Researcher: What surface of the target does the binder cover?

Modeller: A largely helical face of a CopG family transcriptional regulator from Chloroflexota, where hydrophobic side chains lie among polar and charged ones. All structures and outcomes here come from computed predictions, not measurements.

Researcher: The target sequence is: MAESGFAAIQRSQIEITIGELLLSSDYYMRESIVERLRHMIAHADPSLDISKLSEAAREELVEVGLLPEQ

The starting design, a 90-residue minibinder, is: SLRDFYVESIAAFVEELKGTMEEHNVIVVVSLNDKAEVATLDFYPKTDKKPEEISPSEILFSLWVPYKQITPDYLEEYRGFVIKMIKLLA

The two are predicted to dock like this:
Amino acid sequence: MAESGFAAIQRSQIEITIGELLLSSDYYMRESIVERLRHMIAHADPSLDISKLSEAAREELVEVGLLPEQ
Amino acid sequence: SLRDFYVESIAAFVEELKGTMEEHNVIVVVSLNDKAEVATLDFYPKTDKKPEEISPSEILFSLWVPYKQITPDYLEEYRGFVIKMIKLLA
Repeated sequence: MAESGFAAIQRSQIEITIGELLLSSDYYMRESIVERLRHMIAHADPSLDISKLSEAAREELVEVGLLPEQ
Repeated sequence: SLRDFYVESIAAFVEELKGTMEEHNVIVVVSLNDKAEVATLDFYPKTDKKPEEISPSEILFSLWVPYKQITPDYLEEYRGFVIKMIKLLA
């Protein structure tokens, strides 16, 4: 299944959100961002290609428990 | 100021979405994070609650707009994305 343009925007949104997470040191802010990431993944278009996420983004998603280790 | 430009540009973007938001009973709360250089638009079901009273679990979805993407081309793309998200989730 080829990734749709809509799914590509969702993937870009995940990348941007992880960028903000990596800049955050406050526990409550980090937890809020992780909850938003969980929601984004839960509503991701089926065509969203996880392999096109940056390695840093995939590693962070694994770290926070939103992606299984690949 | 540059920050005023970002605020004004996001406000205009939100105004363009107003028709769709009203149709689907959606409101938006805008936040700017100058450290991360990103604007966050959190979309909720219409509520009388103050922004600080709304739980993150009530968010329909969010849009993150890096300050570098506050340009006509990116905002046009984001407008289409947001309209589709509202119709999907509201």

Compared with that design, does the first trial, Ile59→Ala, Phe61→Val and Ser62→Gln, improve binding?

Modeller: No, predicted binding declines sharply. The binder's loop residue Ile59 originally rests against target Arg36. On its third strand, Phe61 grazes target His39, and Ser62 grazes target Gln13 and Arg36. The variant cannot be placed reliably, so its contacts are unknown. Shrinking two hydrophobic side chains may remove support for this strand.

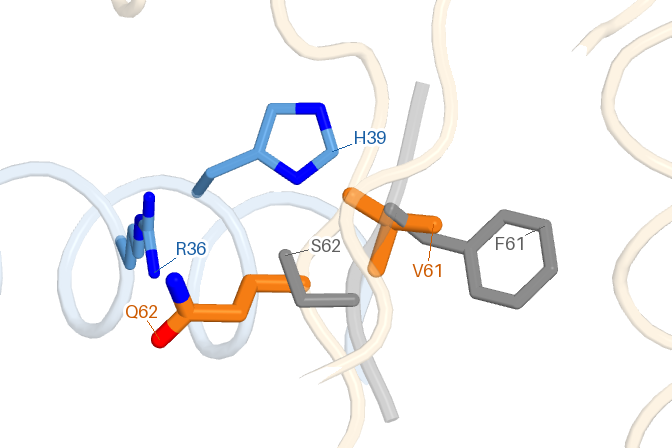
Ser62→Gln and Phe61→Val overlaid on the earlier pose, with old side chains gray, new ones orange, and target Arg36 and His39 blue. The close-ups each come from a single predicted structure, whose polar contacts are dashed; the text follows the consensus of the predictions, so the two can differ.

Researcher: What is the expected outcome of Leu60→Ile with Leu63→Tyr?

Modeller: Probably much weaker binding. Both sit on the binder's third strand. Position 60 keeps its backbone hydrogen bond to target His39, and Tyr63 meets target Gln13 more fully than leucine does. Binder Tyr78 replaces Glu77 against target Ile9. These contacts do not explain the loss.

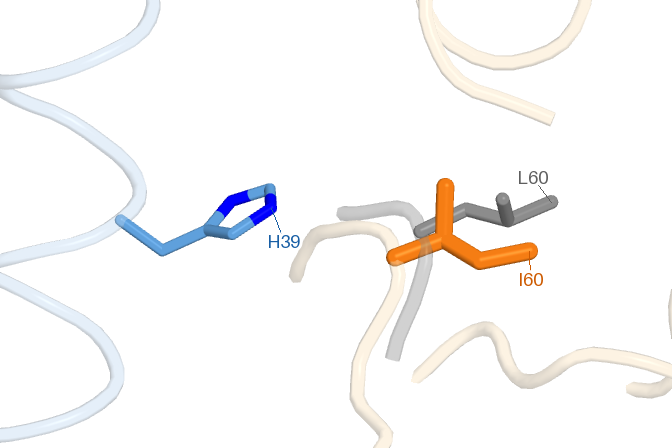
Leu60→Ile beside target His39.

Researcher: Is Leu63→Met with Glu77→Leu worth pursuing?

Modeller: No, it is predicted to bind far worse. Binder position 63 still only brushes target Gln13, and position 77, on the second helix, still lies against target Ile9. Binder Trp64 gains packing with target Glu20 but loses it with Met40, while binder Tyr78 settles against Ile9. The lost methionine contact may matter, but neither substitution can be singled out.

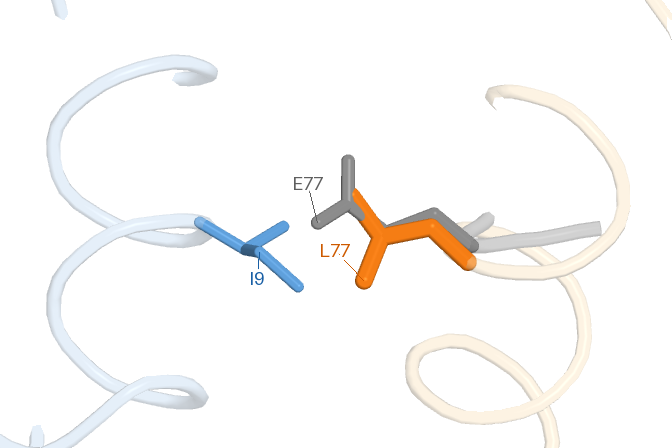
Glu77→Leu beside target Ile9.

Researcher: Good or bad for binding: Phe61→Leu, Phe81→Tyr and Leu89→His?

Modeller: Very bad, by prediction. On the binder's second helix, Phe81 nestles among target Phe6, Ile9, Gln10 and Gln13, and Leu89 meets target His43. Binder Phe61 only skims target His39. No dependable pose emerges for the variant, though the added polar groups may suit the helix's packing poorly.

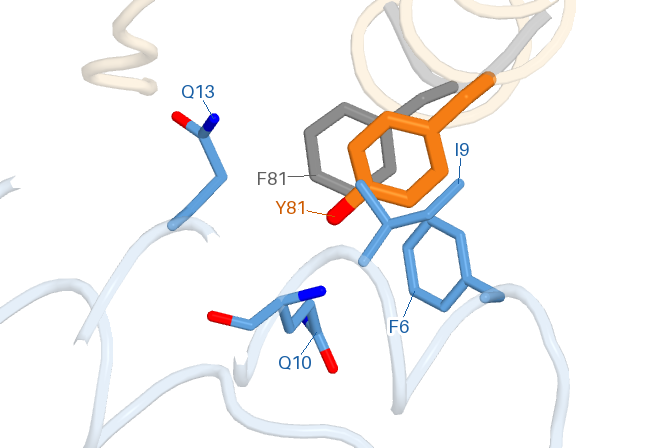
Phe81→Tyr overlaid on the earlier pose, with target Phe6, Ile9, Gln10 and Gln13.

Researcher: Does Leu60→Pro with Phe81→Tyr improve on the best design so far?

Modeller: No, modelled binding falls steeply, and the binder's placement becomes uncertain. Binder Leu60 normally hydrogen-bonds through its backbone to target His39, and proline tends to distort strands. Tyrosine again adds a hydroxyl to the ring that meets target Phe6 and Ile9. Either change could be responsible.

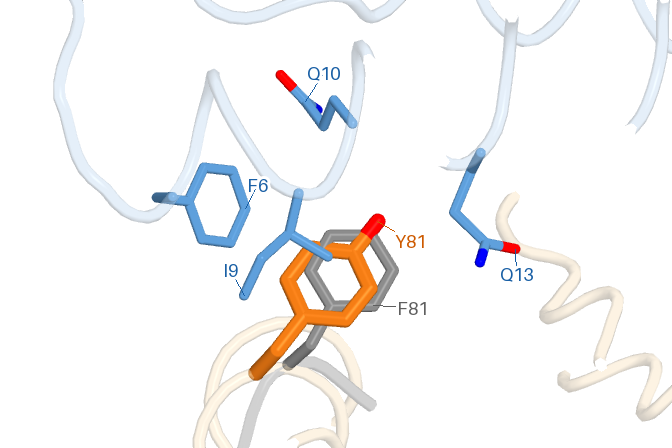
Phe81→Tyr among target Phe6, Ile9, Gln10 and Gln13.

Researcher: What should we expect from Tyr78→Phe and Leu89→Ser?

Modeller: Probably greatly diminished binding. On the binder's second helix, Tyr78 lightly touches target Ile9, Gln13 and Ile16, while Leu89 leans on target His43. Serine may be too small to maintain that packing, but the variant has no trustworthy pose, and the missing tyrosine hydroxyl could also matter.

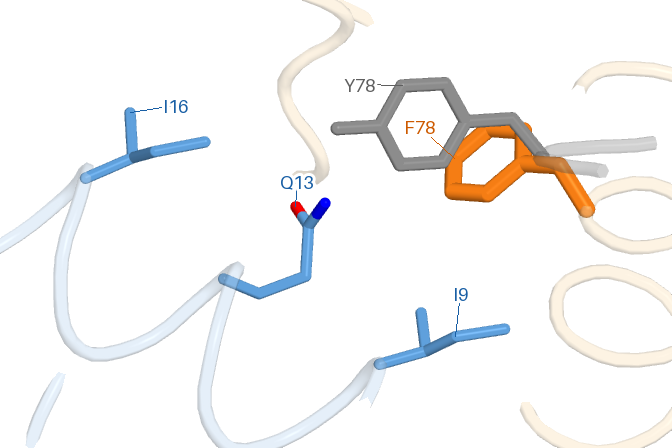
Tyr78→Phe near target Ile9, Gln13 and Ile16.

Researcher: Is the trial with Asp42→Leu, Tyr78→Glu and Lys84→Asn worth taking further?

Modeller: No, its predicted binding is far worse, with no reliable arrangement to inspect. Asp42, on the binder's second strand, forms a salt bridge with target Arg36 that leucine cannot make. Glu78 would bring charge near target Ile9 and Ile16, and Asn84 lacks the long carbon chain that lysine lays against target Phe6. All are plausible costs.

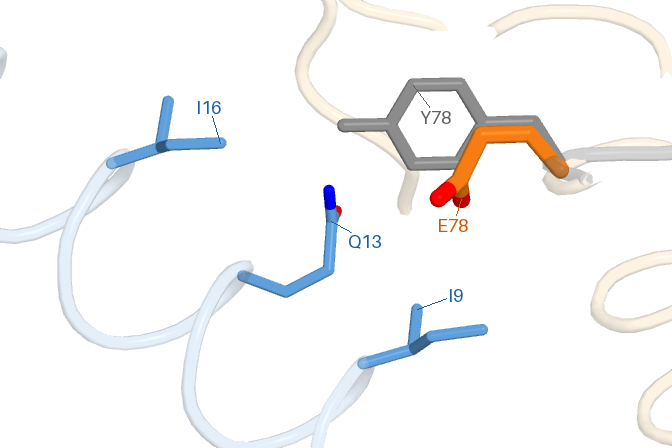
Tyr78→Glu overlaid on the earlier pose, with target Ile9, Gln13 and Ile16.

Researcher: Are Leu60→Val and Glu77→His good or bad together?

Modeller: Bad, with a large computed loss. Binder position 60 gives up its backbone hydrogen bond to target His39, leaving a faint contact, and His77 hardly reaches target Ile9. Binder Tyr78 gains packing on Ile9, apparently too little to offset loosening at both sites.

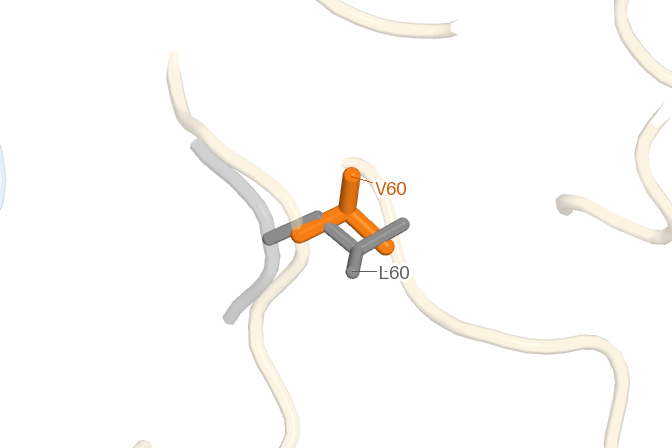
Leu60→Val, with no target residue close enough to be drawn.

Researcher: Do Leu60→Tyr, Gln69→His and Tyr78→His improve binding over the best design so far?

Modeller: No, predicted binding drops heavily. Beforehand, binder Leu60 bonds to target His39, while loop residue Gln69 and helix residue Tyr78 both brush target Ile16. The new contacts cannot be assigned. Repeated losses with position 60 altered suggest that leucine's shape matters, although it never changes alone.

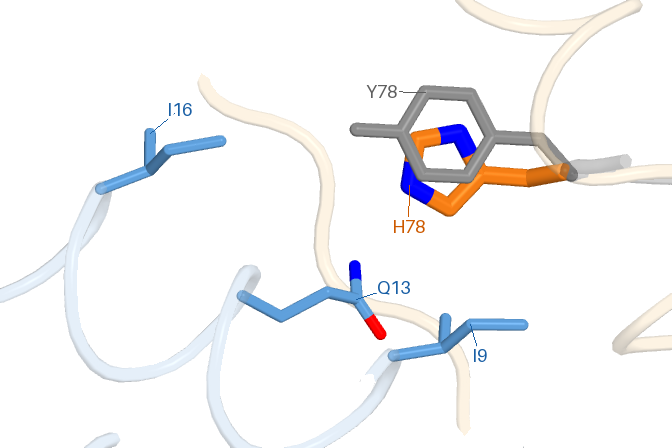
Tyr78→His near target Ile9, Gln13 and Ile16.

Researcher: What is the likely result of Asp42→Ser with Leu63→Met?

Modeller: Much weaker binding is expected, and the pose is unresolved. Binder Leu63 has only a marginal contact with target Gln13, whereas binder Asp42 pairs with target Arg36. Serine is polar but uncharged, so losing that salt bridge is a reasonable explanation.

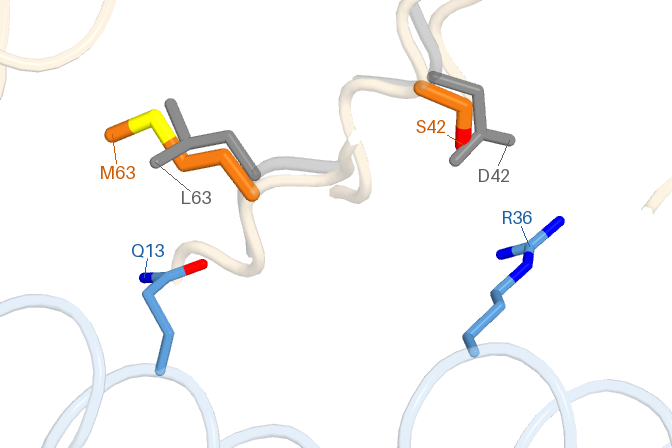
Asp42→Ser and Leu63→Met overlaid on the earlier pose, with target Gln13 and Arg36.

Researcher: Is Ala36→Ile with Gln69→Ala worth pursuing?

Modeller: No, it is modelled as binding far worse. Both positions lie in binder loops, with Ala36 against target Glu20 and Gln69 just reaching target Ile16. A branched hydrophobic group might crowd the glutamate, but without a credible pose that remains an inference.

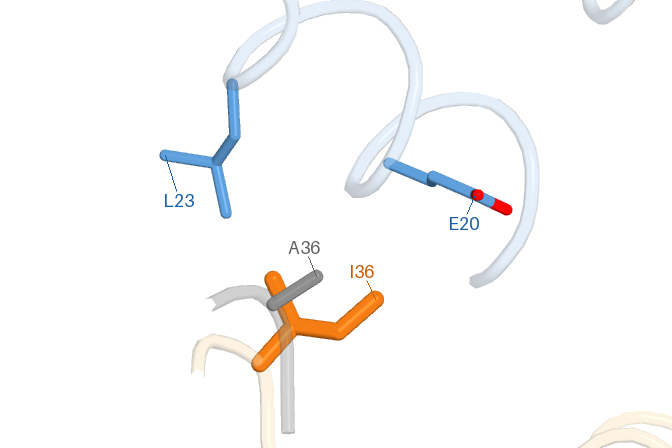
Ala36→Ile near target Glu20 and Leu23.

Researcher: Good or bad: Val38→Met, Phe61→Tyr and Ser62→Ala?

Modeller: Very bad in the prediction. Val38, on the binder's second strand, also sits against target Glu20. Binder Phe61 grazes target His39, and binder Ser62 grazes target Gln13 and Arg36. The longer methionine may fit poorly, but the variant's placement is too uncertain to tell.

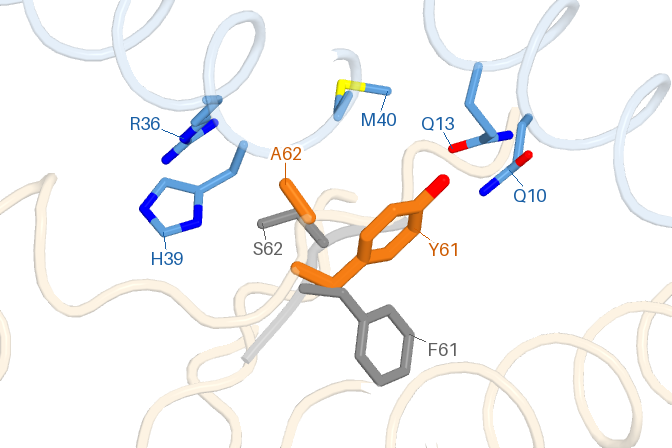
Ser62→Ala and Phe61→Tyr with target Gln10, Gln13, Arg36, His39 and Met40.

Researcher: Against the best design so far, do Leu60→Phe, Glu77→Gln and Met85→Tyr help?

Modeller: No, computed binding declines greatly. The original binder residues contact target His39, Ile9 and Phe6, respectively. Rigid aromatic rings may not fit where leucine and flexible methionine do, though no convincing pose is available to check.

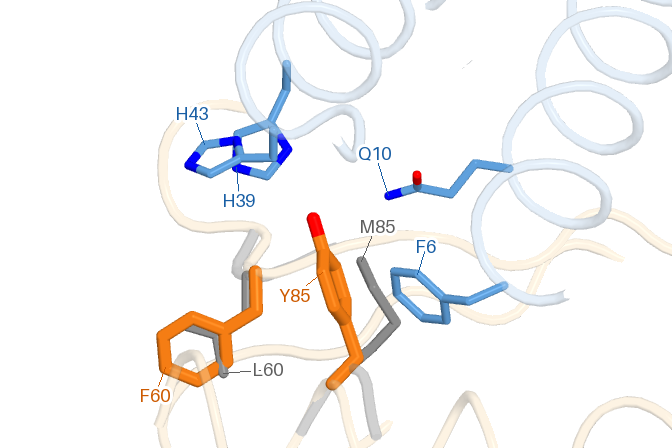
Met85→Tyr and Leu60→Phe overlaid on the earlier pose, with target Phe6, Gln10, His39 and His43.

Researcher: What is the expected outcome of Pro56→Val with Lys84→Arg?

Modeller: Probably improved binding. In a binder loop, Pro56 only skims target Ser32, whereas Val56 rests against target Glu35. Binder Arg84 retains lysine's packing with target Phe6. Valine may free the loop to approach the carbon portion of the glutamate, but its contribution cannot be separated from arginine's. Both substitutions carry forward in the best design so far.

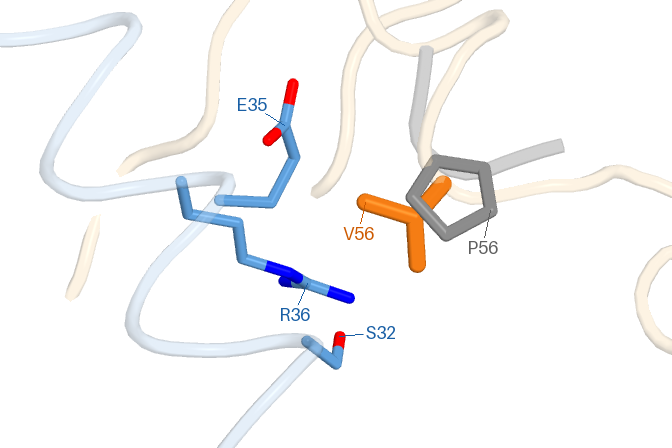
Pro56→Val near target Ser32, Glu35 and Arg36.

Researcher: From there, is Gln69→Leu with Arg84→Asn worth pursuing?

Modeller: No, predicted binding is far worse, and the new contacts are undetermined. Binder Gln69 has little contact with target Ile16, while binder Arg84 lies against target Phe6. Asparagine at 84 again accompanies a large loss, suggesting that the reach shared by lysine and arginine is useful.

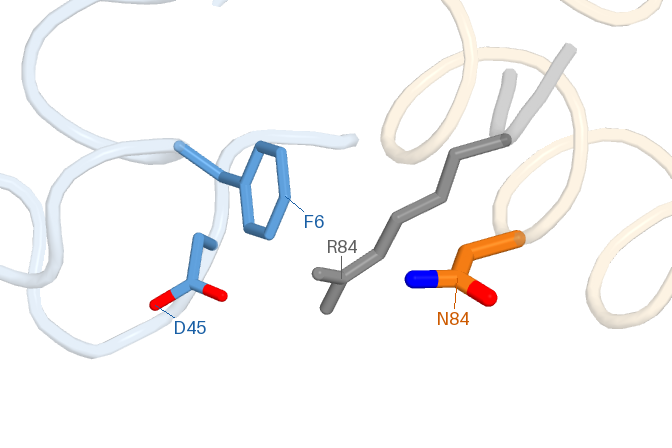
Arg84→Asn with target Phe6 and Asp45.

Researcher: Good or bad for binding: Thr40→Ile, Trp64→Tyr and Asp73→Glu?

Modeller: Good, according to the prediction. On the binder's third strand, Tyr64 preserves tryptophan's backbone hydrogen bond to target Gln13, its hydrogen bond to Glu20, and its packing with Ile16, Thr17, Arg36 and Met40. It also adds packing against Glu20. A ring tipped with a hydroxyl plausibly suits this mixed hydrophobic and charged patch.

Binder position 40, on the second strand, still only brushes target Glu20 and Arg36, and helix position 73 has no steady target contact before or after. Elsewhere, binder Lys35 gains packing with target Leu23, and binder Ile59 regains it with target Arg36. No substitution earns the credit alone, and all three carry forward.

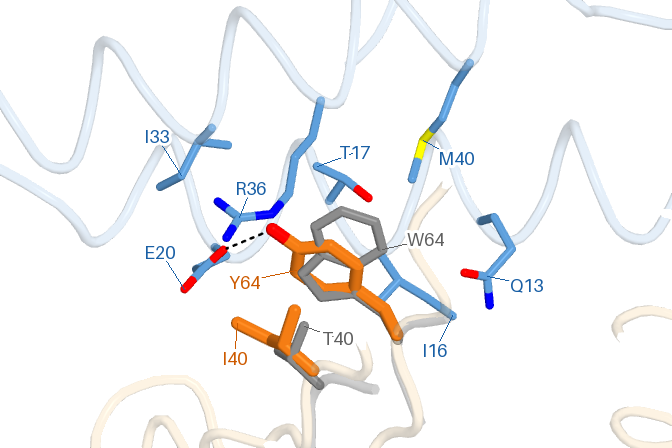
Trp64→Tyr and Thr40→Ile with target Gln13, Ile16, Thr17, Glu20, Ile33, Arg36 and Met40.

Researcher: Does adding Ala36→Trp and Asp42→Tyr improve on the best design so far?

Modeller: No, predicted binding declines sharply. Binder position 36 shifts its packing from target Glu20 to Leu23, and position 42 loses its salt bridge to target Arg36 without finding a steady partner. Binder Asn33 loses its hydrogen bond to target Glu20, and binder Lys35 loses both its packing with target Leu23 and its bond to that residue's backbone.

There are gains: binder Tyr64 hydrogen-bonds to target Arg36, binder Tyr78 meets target Ile9, and binder Arg84 forms a salt bridge with target Asp45. These apparently cannot compensate for the lost charge pair and a loop perhaps displaced by tryptophan.

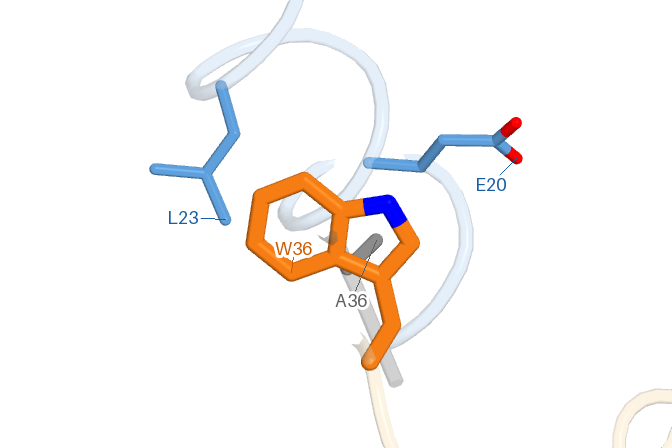
Ala36→Trp near target Glu20 and Leu23.

Researcher: Which design is best overall?

Modeller: The one carrying Thr40→Ile, Pro56→Val, Trp64→Tyr, Asp73→Glu and Lys84→Arg. It is predicted to bind far better than the start, with a confidently modelled interface.

Its sequence is: SLRDFYVESIAAFVEELKGTMEEHNVIVVVSLNDKAEVAILDFYPKTDKKPEEISVSEILFSLYVPYKQITPEYLEEYRGFVIRMIKLLA

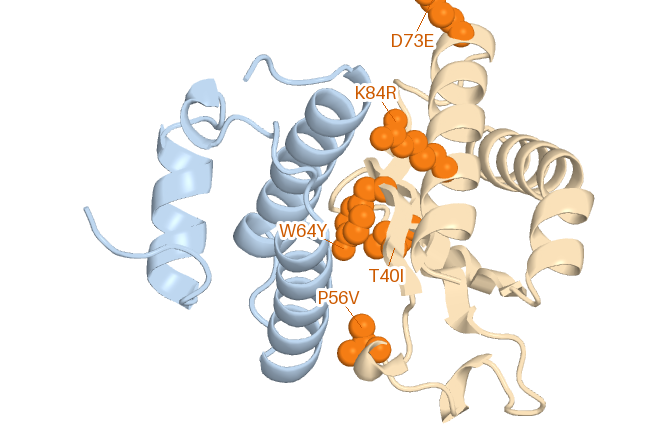
The whole final complex, with the target pale blue, the binder pale orange and side chains that differ from the start as orange spheres.

Researcher: What does this target want from a binder?

Modeller: The predictions favor a hydrogen-bonding aromatic at binder position 64, tyrosine in the best design, spanning target Ile16, Thr17, Glu20, Arg36 and Met40. Around it, they favor a negative charge at binder 42 for target Arg36, and binder Asn33 with compact Ala36 beside target Glu20. In the binder's loops, Lys35 reaches target Leu23, while hydrophobic Val56 and Ile59 cover target Glu35 and Arg36.

Along the binder's second helix, they favor hydrophobic Phe81 and Met85 and a long side chain at 84 around target Phe6, with Glu77 against target Ile9 and Leu89 against target His43.

They disfavor variants that remove the charge at binder 42, enlarge 36, shorten 84, make 81 or 89 more polar, or replace Leu60, Phe61, Leu63, Gln69 or Tyr78, even though several of these make little target contact. Since every trial combines substitutions, these preferences are inferred from combinations rather than established for single positions.